The target is a DUF982 domain-containing protein from Rhizobium, or possibly one domain of it: MGKKDIGKFQPVRIKLGGRFRVVRTVHHAYKLMVTEWPIHDGPALYRAEVTCLDAFNDATPAAEVRKKFLVAASEAHLEYVV

The starting binder is a nanobody: QVQLVESGGGSVQAGGSLRLSCAASGNTFSINGMGWFRQAPGKEREGVAALNKVIDYLYYADSVKGRFTVSLDNAKNTVYLQMNSLKPEDTALYYCAADTLGFSDRRFERVEGDYWGQGTQVTVSA

The site is mostly helical, including target Y30, V34, T35, Y46 and E49, with a loop from W37 to H40. The binder meets it with CDR2 and CDR3. Numbering is sequential along each chain, not by an antibody scheme. All structures and changes in binding here come from computation, not measurement.

## Trial 1: N52F and I55N

The expectation is that N52F with I55N greatly weakens binding. Beforehand, binder N52 hydrogen-bonds to target Y30, and I55 rests against target H27, Y30 and K31. The variant cannot be placed reliably, but losing either the polar bond or the hydrophobic cover could be costly.

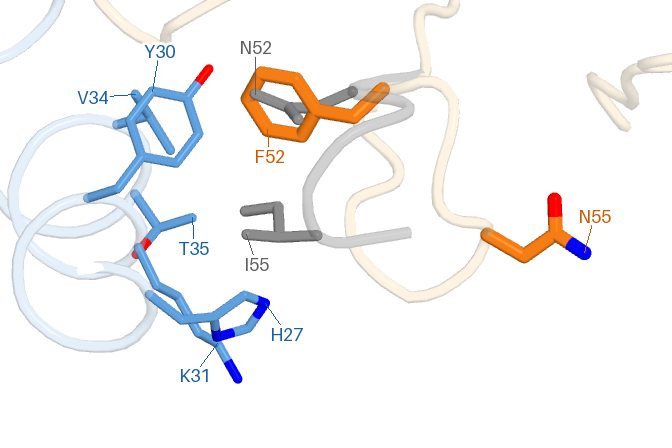
N52F and I55N are laid onto the earlier pose near target H27, Y30 and K31, with old side chains gray, new ones orange and target residues blue. These views use one predicted model apiece and draw its polar contacts as dashes; the text counts only contacts that most of the models share.

## Trial 2: Y59G and D105N

The variant with Y59G and D105N shows a predicted loss in affinity. Binder Y59 and the backbone of D105 both hydrogen-bond to the backbone of target V34. Glycine cannot replace the tyrosine hydroxyl, a plausible cause, though the new pose is uncertain and neither edit is isolated.

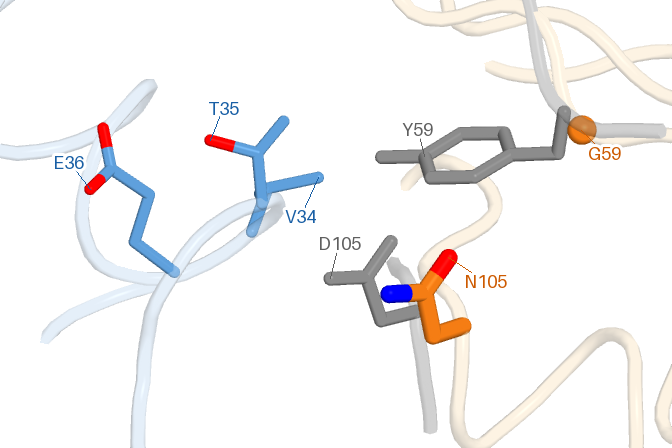
Y59G and D105N are shown with target V34, T35 and E36.

## Trial 3: F103G and R107S

The F103G, R107S variant is expected to bind far less avidly than the working design. Serine cannot keep R107's salt bridge to target E49. Binder F103 only grazes target V34, but glycine there may loosen CDR3. No dependable pose emerges to check either idea.

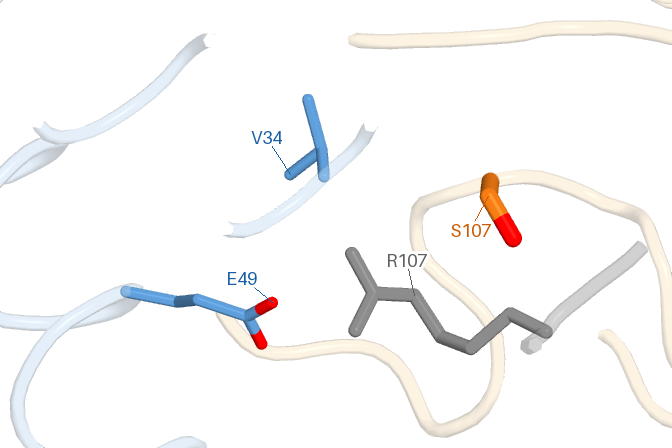
R107S is laid onto the earlier pose near target V34 and E49.

## Trial 4: K53I and D105T

With K53I and D105T, the binder is predicted to be tighter, and both edits enter the working design. Position 53 has no steady target contact before or after, while T105 keeps the backbone hydrogen bond to target V34. Threonine removes a charge and its branching may steady the loop, but either edit could be responsible.

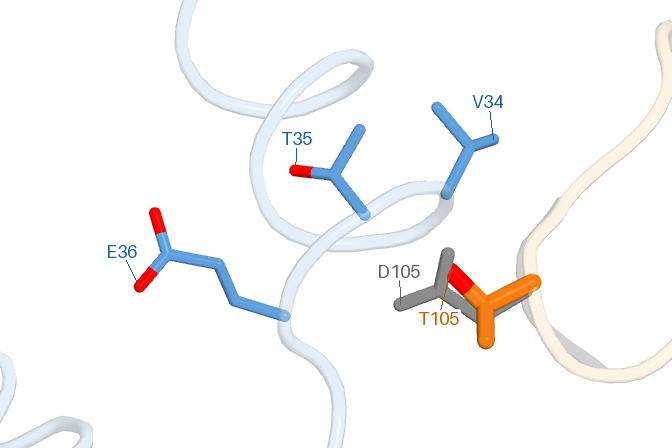
D105T is shown with target V34, T35 and E36.

## Trial 5: Y57V and S104L

Modelled binding with Y57V and S104L worsens sharply. Binder V57 still touches target T35, but L104 loses serine's contact with target V34. The pose shifts, breaking the hydrogen bonds from binder Y59 and T105 to that same valine. Leucine may be too bulky here.

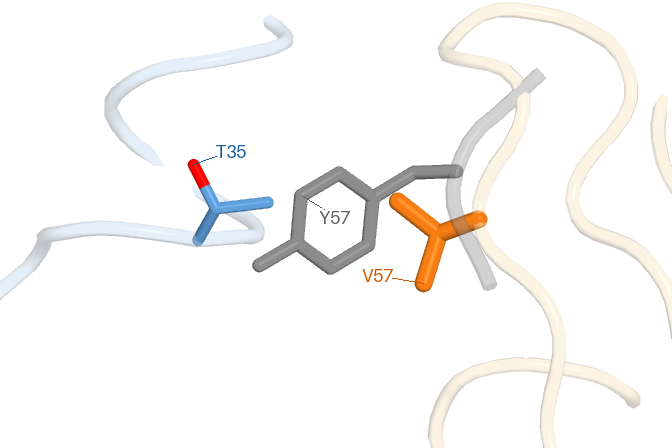
Y57V is shown with target T35.

## Trial 6: R106K and G113A

Introduced into the binder, R106K and G113A improve the computed affinity, and both are kept. Where R106 lies against target H40 alone, K106 also reaches P38 and I39. The slimmer lysine may fit this loop better, although position 113, without steady target contact in either form, could help indirectly.

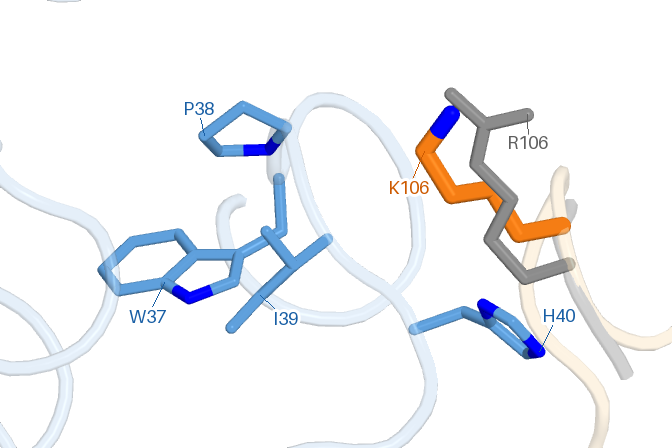
R106K is shown with target W37, P38, I39 and H40.

## Trial 7: N32T and Y57M

The prediction is that N32T with Y57M weakens binding severely. In the working design, N32 brushes target L53 and Y57 leans on target T35. Flexible methionine may be a poor substitute for a flat ring, but the variant has no trustworthy pose to show it.

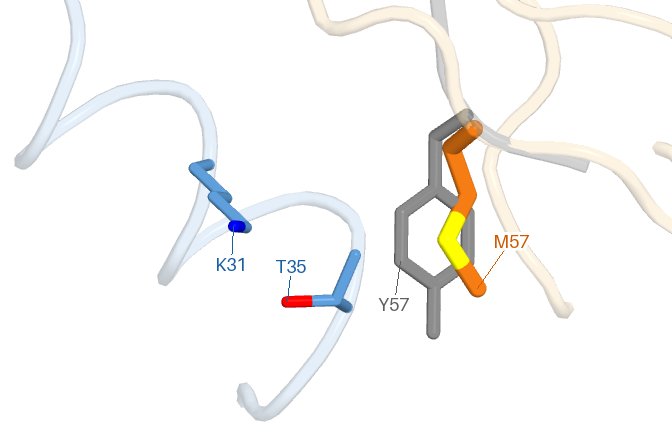
Y57M is shown with target K31 and T35.

## Trial 8: N32D and E112S

The variant with N32D and E112S shows a large computed loss in affinity. Binder D32 still skims target L53, and now M1, while S112 gives up a faint contact with target H40. Such marginal changes do not explain the loss.

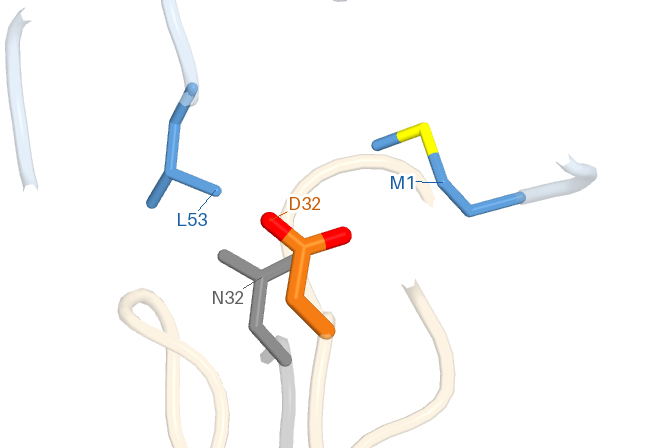
N32D is shown with target M1 and L53.

## Trial 9: V54L

The V54L variant is expected to bind about as well as the working design, which keeps valine. Both side chains sit against target Y30 and F56, so this aromatic patch appears to accept a slightly larger aliphatic group without rewarding it.

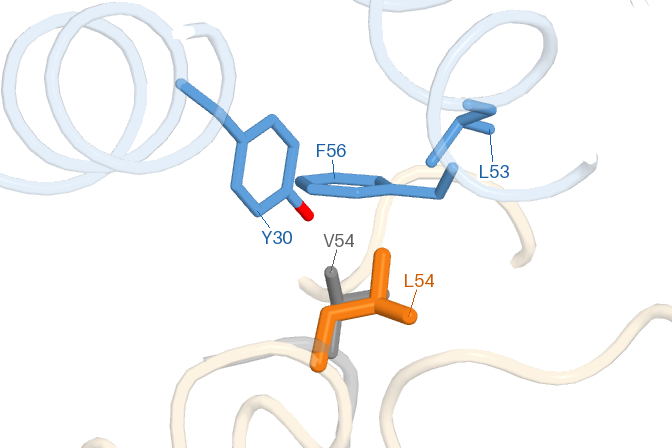
V54L is shown with target Y30, L53 and F56.

## Trial 10: I55V and S104T

With I55V and S104T, the binder is predicted to be much looser. Position 55 trades target H27 for V34, and position 104 leaves target V34 to graze E49. The pose shifts, and binder Y59 and T105 lose their hydrogen bonds to the target backbone. Even threonine may crowd position 104, though either edit could do the damage.

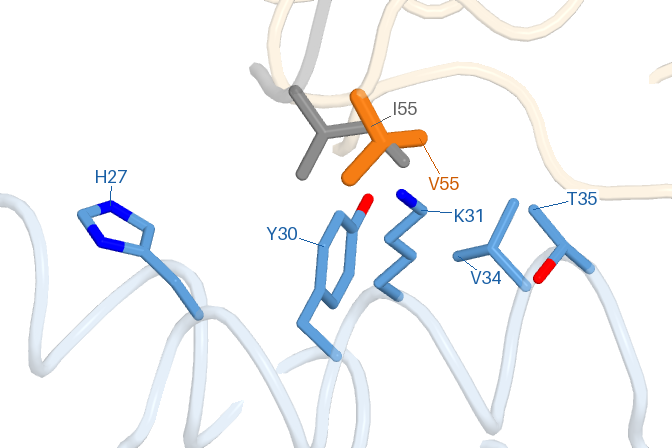
I55V is shown with target H27, Y30, K31 and V34.

## Trial 11: V111G

Predicted binding with V111G improves, and the edit is carried forward. Neither residue contacts the target steadily, but binder L101 gains packing against target E49. Glycine allows backbone angles that valine resists, so it may let CDR3 settle more closely.

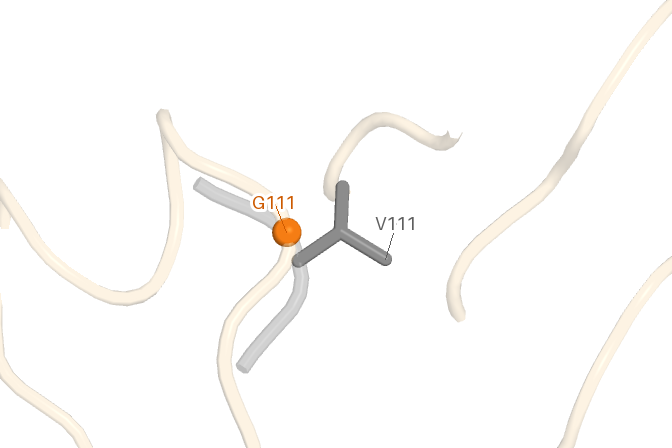
V111G is shown with no target residue close enough to draw.

## Trial 12: S104F

Introduced into the binder, S104F badly compromises the modelled affinity. Serine sits against target V34, whereas phenylalanine reaches Y30, Y46, E49 and L53. The pose shifts, however: binder L101 loses target Y46 and E49, and binder Y59 loses its hydrogen bond. The ring seems to win its contacts by displacing more useful ones.

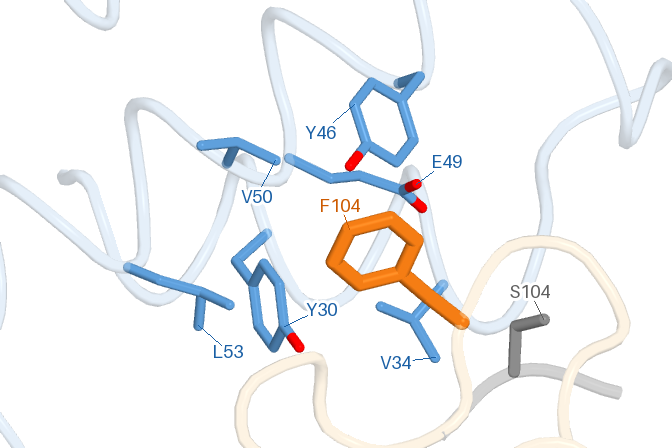
S104F is shown near target Y30, Y46, E49 and L53, with the old binder laid onto the new pose.

## Trial 13: G102P

The expectation is that G102P greatly weakens binding. Binder G102 scarcely meets target Y30, but the backbone of neighbouring L101 hydrogen-bonds to it. Proline may distort this stretch by restricting the backbone, although no reliable pose is available to confirm that.

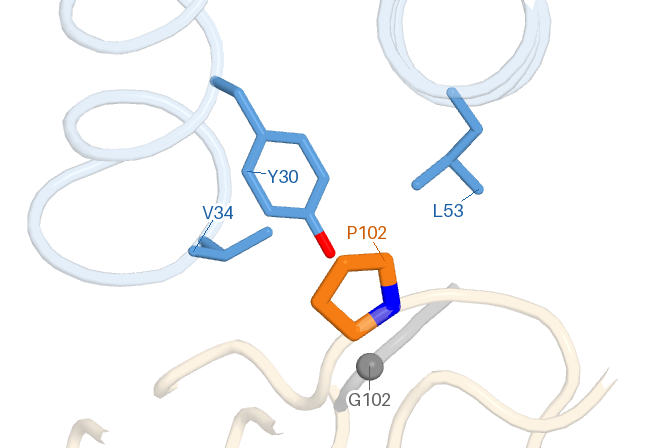
G102P is laid onto the earlier pose near target Y30, V34 and L53.

## Trial 14: T105G and K106R

The variant with T105G and K106R shows a large predicted loss in affinity. In the working design, T105 hydrogen-bonds to the backbones of target V34 and T35. Glycine keeps neither bond, R106 gives up target P38 and I39, and the pose shifts. Since earlier designs hold their pose with R106, glycine's flexibility is the likelier, though unproven, cause of the shift.

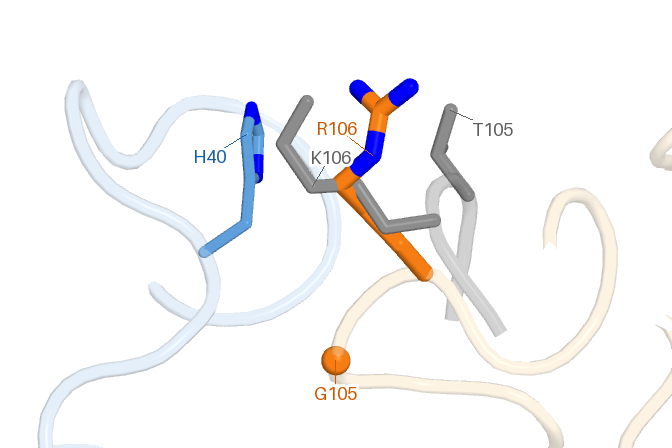
T105G and K106R are shown near target H40, with the old binder laid onto the new pose.

## Trial 15: I55V

The I55V variant is expected to bind far less avidly than the working design. Valine still meets target H27, Y30 and K31, so the contacts do not explain the drop; isoleucine's extra carbon may simply fill the space better. This edit alone could account for trial 10, leaving the effect of S104T unknown.

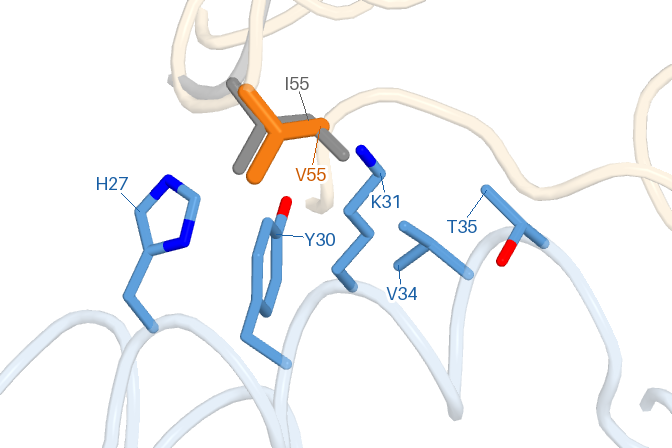
I55V is shown with target H27, Y30 and K31.

## Trial 16: F103I

With F103I, the binder is predicted to be looser. Both residues make only glancing contact with target V34, which offers no explanation. The aromatic ring may instead support the shape of CDR3.

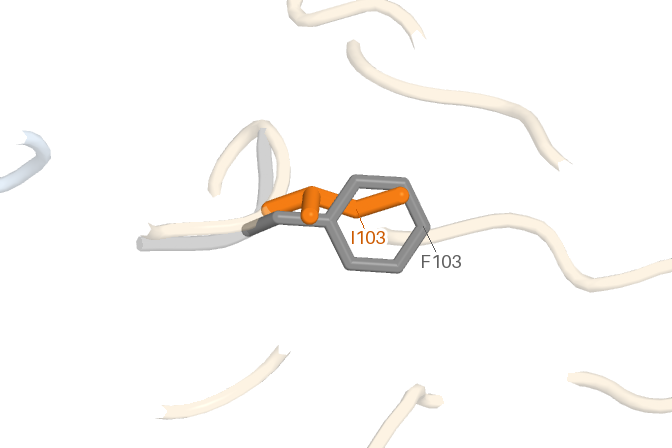
F103I is shown with no target residue close enough to draw.

## Trial 17: R110L

Computed binding with R110L worsens. Arginine both lies against target H40 and hydrogen-bonds to it, while leucine keeps only the packing. This suggests that the polar end of the side chain matters here.

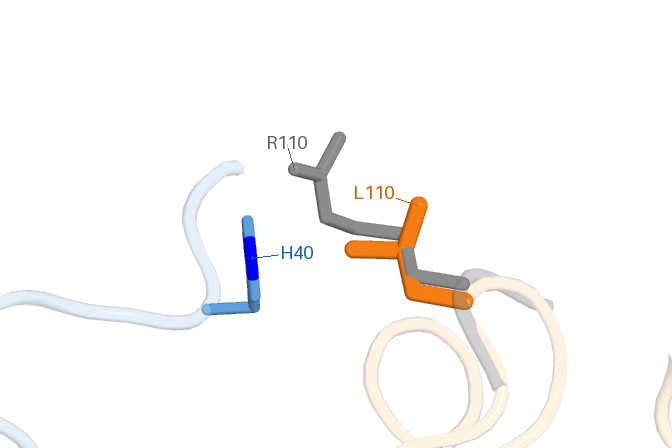
R110L is shown with target H40.

## Trial 18: T100M

Introduced into the binder, T100M lowers the predicted affinity. Both residues just brush target L53, so the contacts leave the cause open. A short, branched side chain may suit this part of CDR3 better.

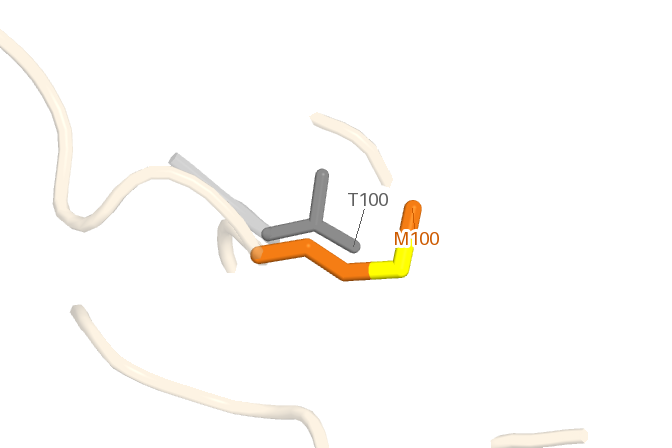
T100M is shown with no target residue close enough to draw.

## What the target wants

The best design carries K53I, D105T, R106K, V111G and G113A, and is predicted to bind far better than the start, with a confidently modelled interface: QVQLVESGGGSVQAGGSLRLSCAASGNTFSINGMGWFRQAPGKEREGVAALNIVIDYLYYADSVKGRFTVSLDNAKNTVYLQMNSLKPEDTALYYCAADTLGFSTKRFERGEADYWGQGTQVTVSA

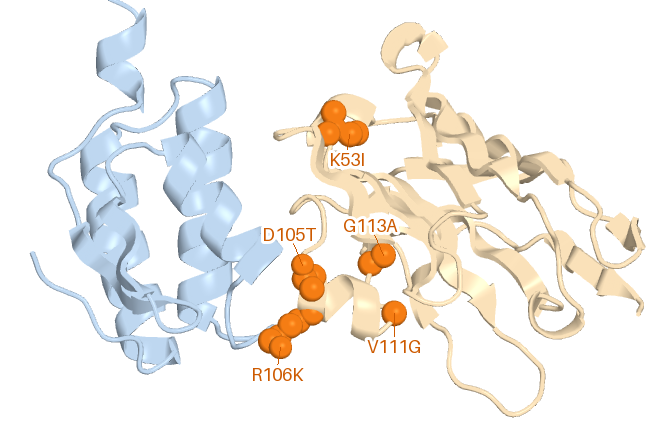
The final complex shows the target in pale blue, the binder in pale orange and the changed side chains as orange spheres.

In CDR2, the predictions favor hydrophobic cover around target Y30: isoleucine rather than valine at binder position 55, and either valine or leucine at 54. They also favor keeping binder N52 and Y59 for their hydrogen bonds and Y57 against target T35, though these are tested only in paired edits.

In CDR3, they favor preserving the backbone hydrogen bonds from L101 to target Y30 and from T105 to target V34, with flexible G102, aromatic F103 and small S104 between them. Long, basic side chains suit the rest of the site: K106 along target P38 to H40, R107 paired with target E49, and R110 bonded to target H40. Of these, only R110 is tested alone. Glycine is favored at 111, despite making no steady contact.

The predictions argue against proline at 102, bulk at 104 and methionine at 100. They also warn against new contacts that move the binder: every shifted pose here loses the bond from binder Y59 to target V34, and each is predicted to bind far worse.